Researcher: The target is the flagellar assembly factor FliW from Pseudomonadota.

Target sequence: MQAMTQQTTTAPASQTISDNQGASMMSEPMHSDVSHKDGATLTFNTRFGTVELREDRLLEFPQGLFGFRECTQFGLAKLPSVEGSPLLLLQCVNQPSIAFLVADPSQLGVDITKDDISEALAETSMSASDTQFLTILTLYDQGDSYYLTANLKAPVLINSANRTGQQFIFSNKSYSTQHKL

Starting minibinder: MSKIIKLIILLAIYGMEGANKKKVLKEMKEAYSKMSEEEKEELIEYLRENEEVLLKFIKDFVEDVLENQ

In silico complex, binder last:
């Protein structure tokens, strides 16, 4: 449930222009805006604008994410409307309507202990130098307000050595899955 | 560490197609009013470093004001 929902007027990429909307899945265009192959890229029309993912930088998530086990291939992109920010979009390639807003927890002013980080690395057999921790952020629209939470309990770990990722659950019970920012 | 993350997300929502811009602006004003002086200085520095984002936001805000006349 930590995925950012791509609803509103910005239809999921699979439901709009990228899908040649004729209500037919047989004419699904995987090549919507990508017109050339130099450093081959995939283009997604998201709620936050158009993002491009390099095919040679895609990440494999063999176990998917919690609640999204069929999302096994992702790319990581800057948010186009706020590129200078610490916010990133974790875009599912094999289900284009699914994307997650993420950030490095060190950029959120939250406390994740070094002991918990070391435990996660040991349990996943990853080295600190090859691992990026990302916190999933969830935006809630509550009629007359918005609020944002961070899942501090279950970060995404990305292994740059083999270009894989997984979601890990800290054993420390003090972390909230809905830490309010 | 970014203390301005909520405002940055509100800026991103403001840029979304179909966003309720009046609601976003209200939320941005409320968030800004709760910021410390240090947080406001951090926001200003972010905007200075991201001038293209700032100009786009200002342009859209002006156009929204003109359309509501």
């Amino acid at each position: 449930m930590q995925a950012m929902t791509q609803q509103t007027t910005t239809a999921p990429a699979s439901q709009t222009i990228s899908d040649n909307q004729g209500a037919s899945m047989m004419s699904e265009p995987m090549h919507s805006d990508v017109s050339h192959k130099d450093g081959a890229t995939l283009t997604f029309n998201t709620r936050f604008g158009t993002v491009e993912l390099r095919e040679d930088r895609l990440l494999e998530f063999p176990q998917g994410l919690f609640g999204f086990r069929e999302c096994t291939q992702f790319g990581l992109a800057k948010l186009p409307s706020v590129e200078g920010s610490p916010l990133l979009l974790l875009q599912c390639v094999n289900q284009p309507s699914i994307a997650f807003l993420v950030a490095d927890p060190s950029q959120l002013g939250v406390d994740i202990t070094k002991d918990d980080i070391s435990e996660a690395l040991a349990e996943t057999s990853m080295s600190a130098s090859d691992t990026q921790f990302l916190t999933i952020l969830t935006l809630y629209d509550q009629g007359d307000s918005y609020y944002l939470t961070a899942n501090l309990k279950a970060p995404v770990l990305i292994n740059s050595a083999n270009r894989t990722g997984q979601q890990f659950i800290f054993s420390n019970k003090s972390y909230s899955t809905q830490h309010k920012l | 560490m970014s203390k301005i993350i909520k405002l940055i997300i509100l800026l991103a929502i403001y840029g979304m197609e179909g966003a309720n811009k009046k609601k976003v602006l209200k939320e941005m004003k409320e968030a800004y009013s709760k910021m410390s002086e240090e947080e406001k200085e951090e926001l200003i520095e972010y905007l200075r470093e991201n001038e293209e984002v700032l100009l786009k936001f200002i342009k859209d805000f002006v156009e929204d004001v003109l359309e509501n006349q």

Modeller: All the structures and binding outcomes here come from computation, not measurement.

Researcher: The first variant is E17→L, in a binder loop. The starting design has no reliable placement on FliW, so E17 has no known partners. Which direction does predicted binding move?

Modeller: Downward. The variant has no reliable placement either, so contacts cannot explain the drop.

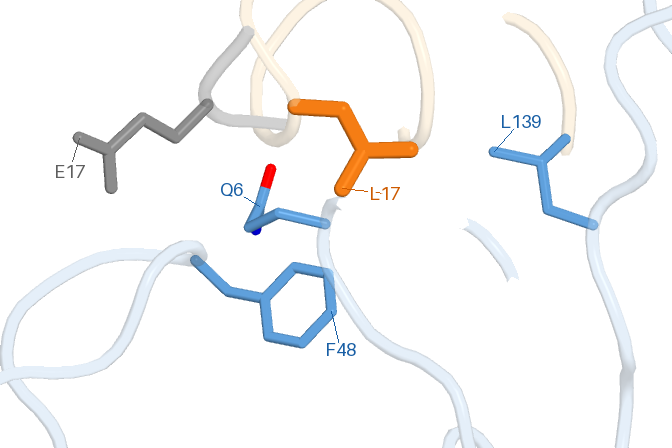
E17→L with target Q6, F48 and L139, the old binder laid onto the new pose; the old side chain is gray, the new one orange and the target's residues blue. Only one of the repeated predictions is pictured each time, with dashes for its possible hydrogen bonds; the discussion ignores those that don't recur across predictions.

Researcher: Binder S2, in the loop before helix 1, also has no assignable contacts. Is S2→D predicted to bind more strongly than the running best?

Modeller: No, more weakly. The binding mode remains uncertain, leaving the cause open.

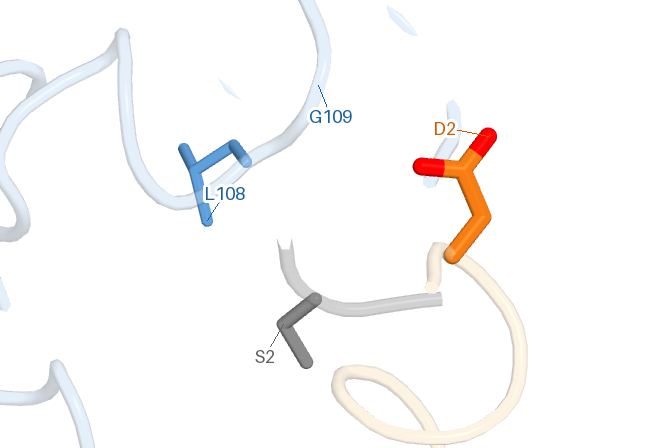
S2→D with target L108 and G109, the old binder laid onto the new pose.

Researcher: Back at binder E17, does E17→I hurt predicted binding?

Modeller: No, it is essentially unchanged, and the binder still finds no definite position. Nothing structural explains why isoleucine is tolerated when leucine is not.

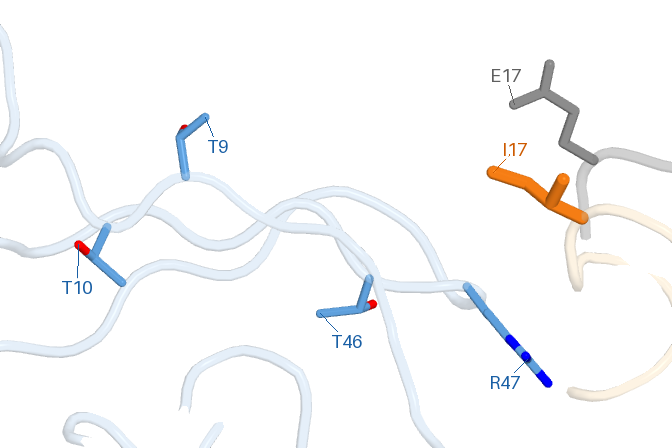
E17→I with target T9, T10, T46 and R47.

Researcher: K23→N removes a positive charge from the binder's helix 2, where no partners are established. Claim: this variant and the running best are predicted to bind about equally. True or false?

Modeller: False; the variant is predicted to bind worse. The lysine's charge or reach may matter, but neither model is dependable enough to show how.

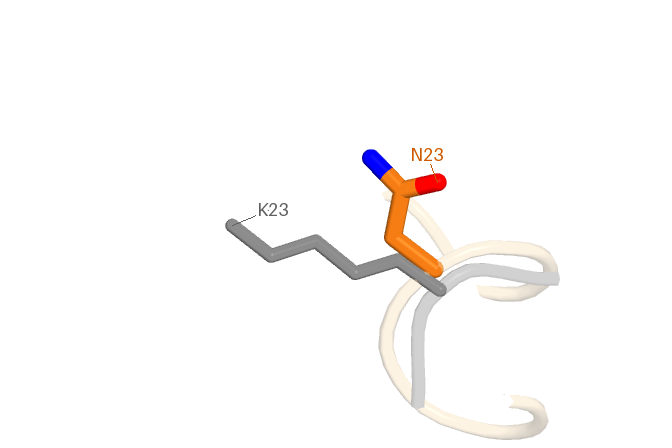
K23→N, the old binder laid onto the new pose, with no target residue close enough to draw.

Researcher: A12→P replaces an alanine with no known contacts in the binder's helix 1. Which way does predicted binding go?

Modeller: Sharply upward, and the binder now settles into a credible position. P12 rests against target L79, V82 and L87. Proline often disrupts helices, but here its compact ring probably suits the hydrophobic patch, and its rigidity may shape the end of the helix. A12→P becomes the running best.

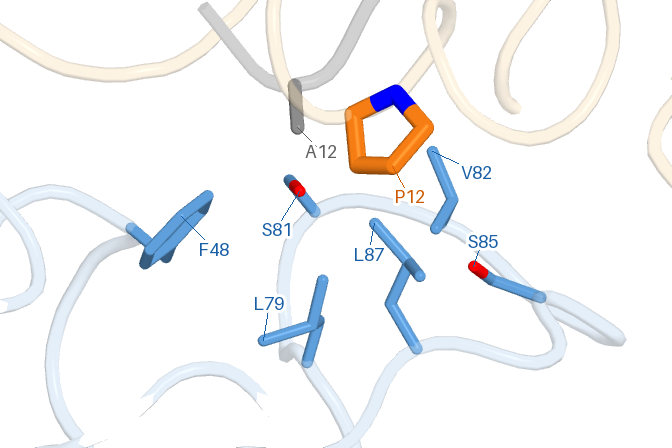
A12→P with target F48, L79, V82, S85 and L87.

Researcher: In that design, binder loop residue M16 lies against target R47 and F48. Is M16→L a stronger binder in the predictions?

Modeller: No, far weaker, and the defined binding mode disappears. Both residues are hydrophobic, so shape is the likely issue: methionine's flexible, unbranched chain may fit beside R47 and F48 where a forked leucine cannot.

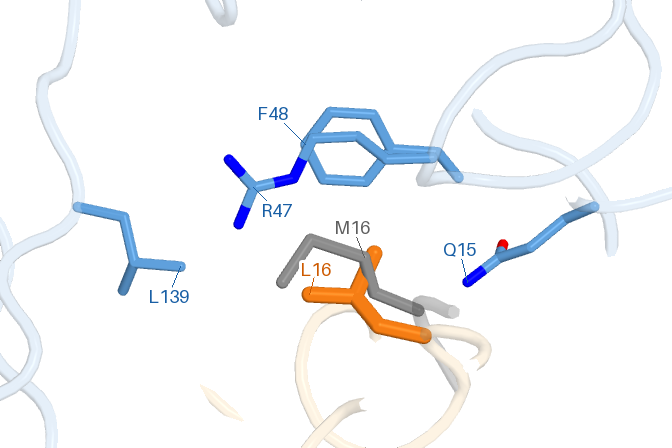
M16→L with target Q15, R47, F48 and L139.

Researcher: N50, in the binder's helix 3, touches target E83 and hydrogen-bonds to its backbone. Does N50→T hurt modelled binding?

Modeller: Yes, it does. T50 makes no lasting contact with the target, probably because threonine is too short to replace the amide's bond. Elsewhere, binder I13 trades target L148 for L139, and binder K23 gains target G143 and D144, without making up the loss.

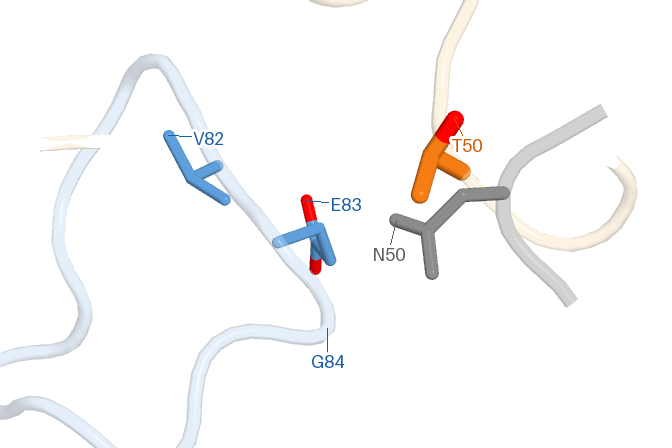
N50→T with target V82, E83 and G84.

Researcher: Binder E17 now sits against target R47, hydrogen-bonding to it through its own backbone. Claim: E17→T leaves predicted binding about equal. True or false?

Modeller: True. T17 keeps those contacts and adds a hydrogen bond to the R47 backbone, with no clear benefit. The hold here seems to depend mostly on the binder's main chain. The running best keeps E17.

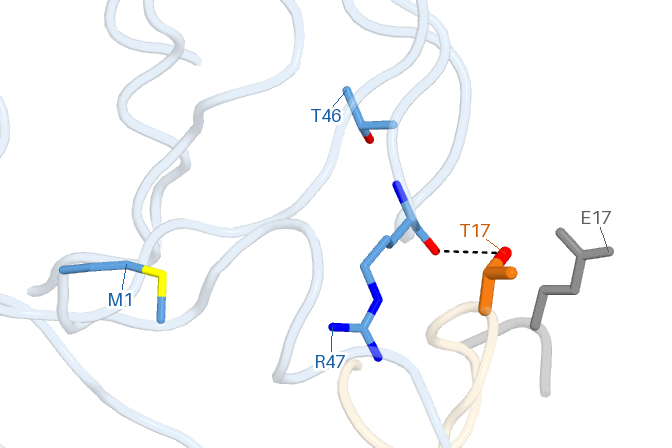
E17→T with target M1, T46 and R47.

Researcher: Binder I8, in helix 1, only grazes target P86. Where does computed binding move with I8→L?

Modeller: Nowhere; it stays about flat. The L8 backbone hydrogen-bonds to target S85, and binder M1 and I9 gain target L108. However, I9 loses target L181 and binder N50 loses target E83. The changes may offset each other, and I8 stays.

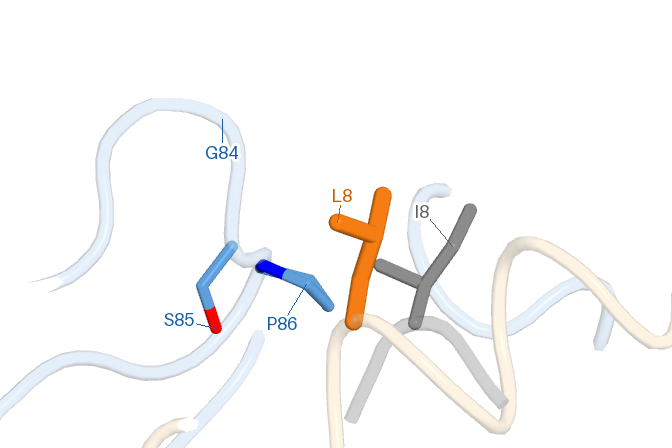
I8→L with target G84, S85 and P86.

Researcher: N50→E puts an acid in place of the binder amide that bonds to the target's E83 backbone. Is it expected to bind more strongly than the running best?

Modeller: No, more weakly. Yet E50 touches target V82 and hydrogen-bonds to the backbone of E83 and G84, while binder I13 again swaps target L148 for L139. A negative charge beside E83 may be costly, though these contacts do not settle it. Asparagine outperforms both replacements in this design.

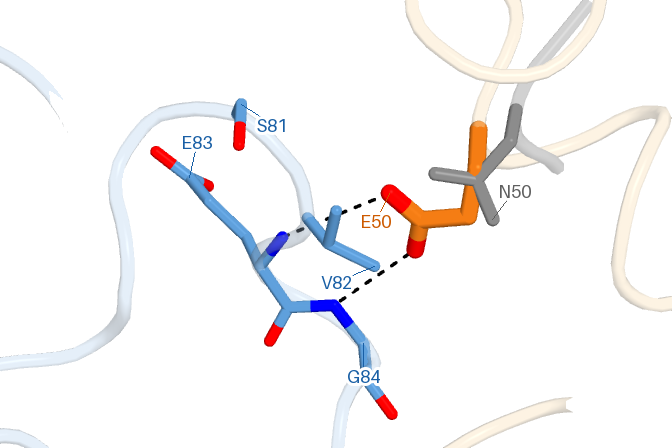
N50→E with target S81, V82, E83 and G84, the old binder laid onto the new pose.

Researcher: I8→F puts an aromatic ring where the binder's isoleucine brushes target P86. Does it hurt predicted binding?

Modeller: Yes, severely, and the binder can no longer be placed reliably. Since leucine is tolerated, the ring is probably too bulky for the space beside P86.

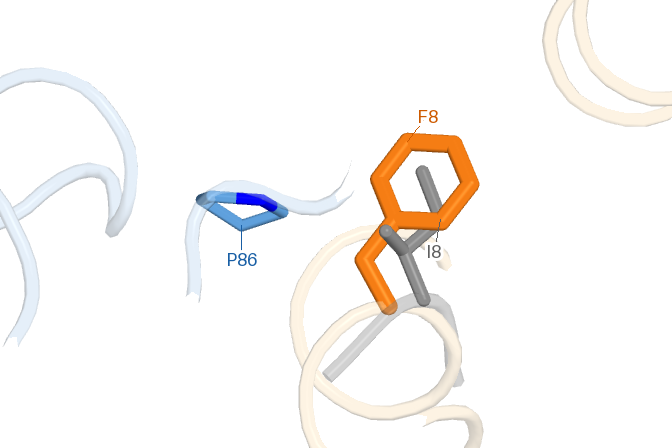
I8→F with target P86, the variant laid onto the earlier design's pose.

Researcher: Binder E27, in helix 2, leans on target Y146. Claim: E27→Q and the running best bind about equally in the models. True or false?

Modeller: False; the variant is predicted to bind better. Q27 touches target S145 and hydrogen-bonds to the Y146 backbone. Unlike a carboxylate, its amide can donate a hydrogen bond, and losing the charge may help near target D141 and D144. Binder I13 also moves from target F48 and L148 to L139 and Y146, while binder M16 gains L139 and N20 loses its packing with Y146. The running best is now A12→P/E27→Q.

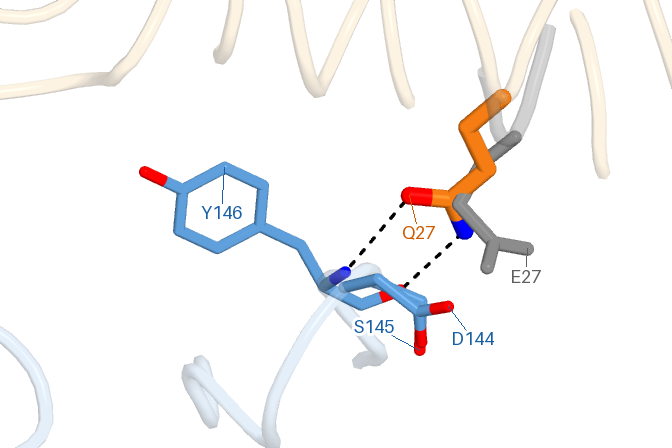
E27→Q with target D144, S145 and Y146.

Researcher: Binder V53, in helix 3, contacts target G84. Which direction does predicted binding take with V53→E?

Modeller: Upward. E53 lies along both target E83 and G84. Binder I8, P12 and I13 gain target P86, S85 and L148 respectively, while binder K56 loses target V82. An acid helping beside E83 is surprising, so the benefit may come from its longer reach and a better seating of helix 1. The running best becomes A12→P/E27→Q/V53→E.

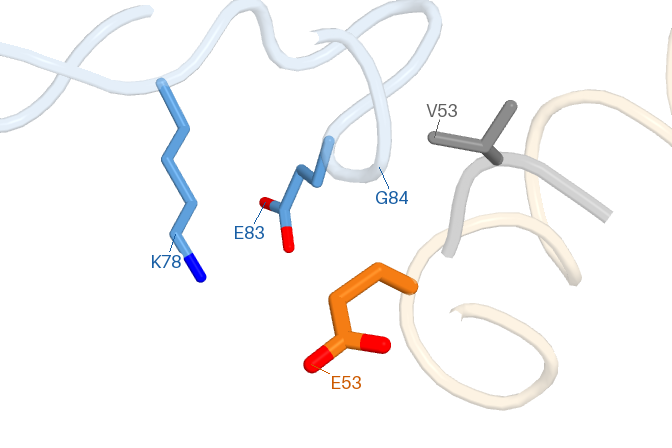
V53→E with target K78, E83 and G84, the old binder laid onto the new pose.

Researcher: Binder P12 now nestles among target F48, L79, V82, S85 and L87. Is P12→I a stronger predicted binder?

Modeller: No, much weaker. I12 keeps the hydrophobic partners but loses S85. Along helix 1, binder I5 shifts from target L108 to P86, I8 loses P86, and I9 loses target L181. With alanine also faring poorly, proline's particular shape and backbone constraint seem to matter more than hydrophobicity alone.

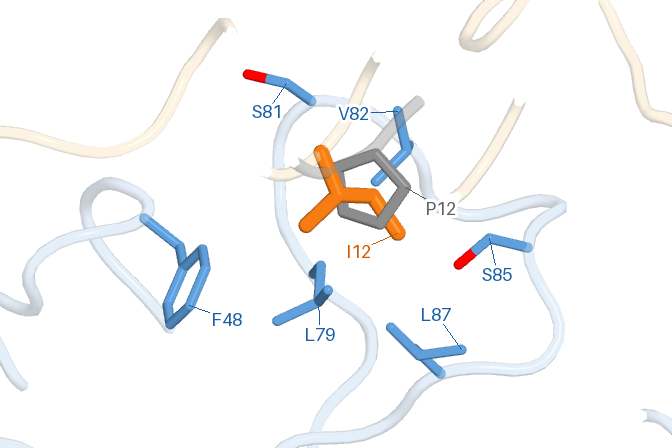
P12→I with target F48, L79, V82, S85 and L87.

Researcher: Binder I8 now rests against target P86. Does I8→K hurt binding in the predictions?

Modeller: Yes, badly. K8 gives up P86 and makes a backbone hydrogen bond to target S85. Binder I9 trades target L181 for L108, I13 loses target L148, and binder Y46 moves its hydrogen bond from the target's G84 backbone to that of E83. Leucine makes the S85 bond without a penalty, so the long, charged side chain is the likelier problem.

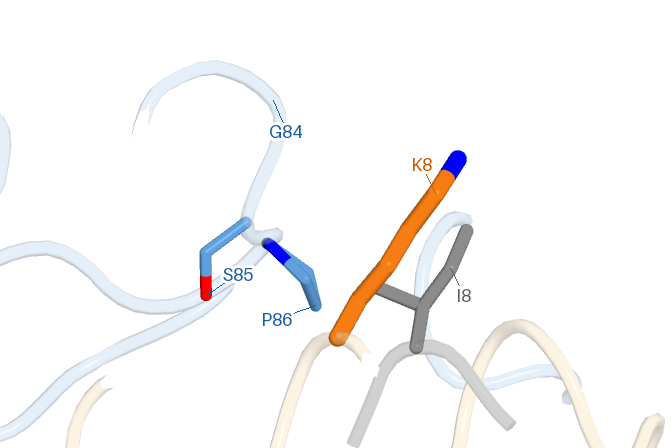
I8→K with target G84, S85 and P86.

Researcher: Binder I13, in helix 1, touches target L139, Y146 and L148. Claim: I13→T is predicted to bind about as well as the running best. True or false?

Modeller: False; it is predicted to bind far worse. T13 keeps L139 and Y146 but not L148. Binder P12 also loses target S85, though K56 gains target S81. Threonine probably underfills this hydrophobic surface and buries a hydroxyl there.

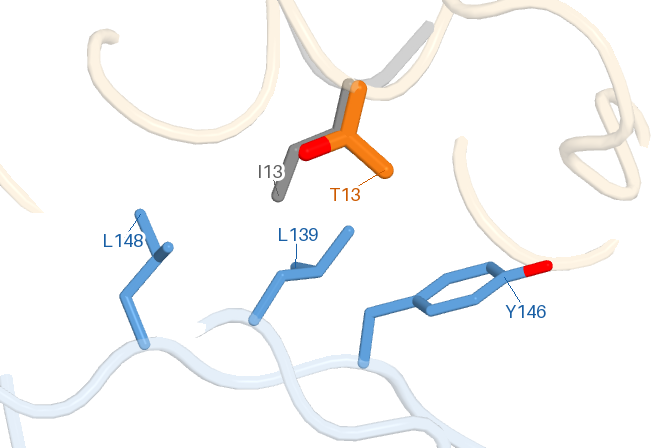
I13→T with target L139, Y146 and L148.

Researcher: Binder F61, in helix 3, has no persistent contact with the target. Which way does modelled binding move with F61→Y?

Modeller: Downward. Y61 does not engage the target either, but binder I13, N20 and F57 lose their packing with target L148, Y146 and V82 respectively. The added hydroxyl may disturb how the binder's own helices fit together.

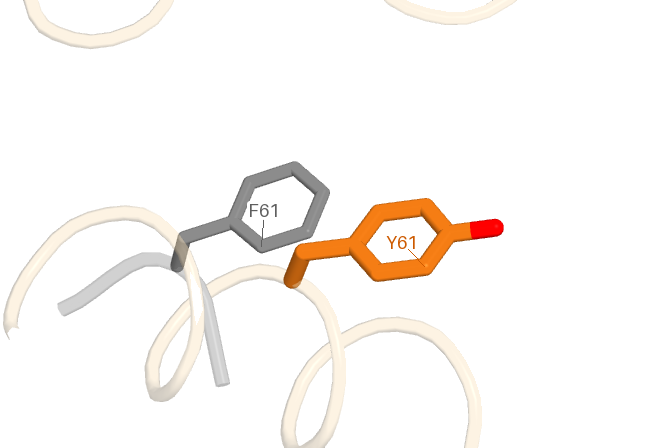
F61→Y, with no target residue close enough to draw.

Researcher: Which design comes out best overall?

Modeller: A12→P/E27→Q/V53→E, which has a confidently modelled interface and is predicted to bind far better than the start.

Final sequence: MSKIIKLIILLPIYGMEGANKKKVLKQMKEAYSKMSEEEKEELIEYLRENEEELLKFIKDFVEDVLENQ

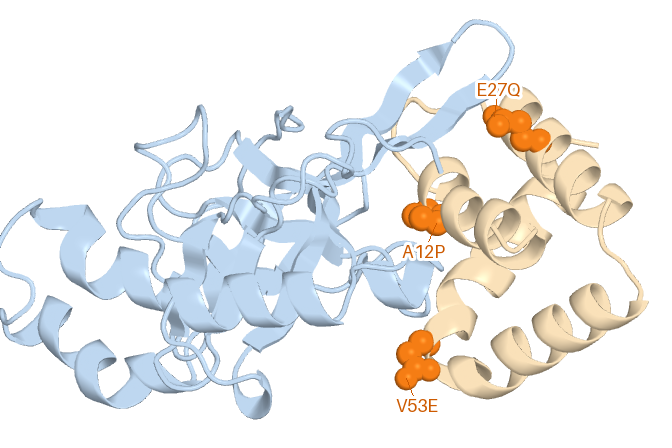
The whole final complex, with the target pale blue, the binder pale orange and the side chains that differ from the start as orange spheres.

Researcher: What does FliW want from a binder?

Modeller: The predictions favor a closely fitted hydrophobic center. That means proline at binder position 12 against target F48, L79, V82 and L87, isoleucine at 13 against L139, Y146 and L148, and methionine at 16 beside R47 and F48. Position 8, next to target P86, suits a medium aliphatic side chain such as isoleucine or leucine.

Around that center, they favor glutamine at binder 27 for the target's Y146 backbone, and glutamate at 53 along E83 and G84. Asparagine remains the preferred residue at 50, although it has no steady contact in the final model. Binder K23 forms a salt bridge with target D141, and position 17 holds target R47 mainly through its backbone, accepting glutamate or threonine.

The models argue against aromatic bulk or lysine at binder 8, alanine or isoleucine at 12, threonine at 13 and leucine at 16. They also disfavor tyrosine at 61, so even a residue away from the interface needs care.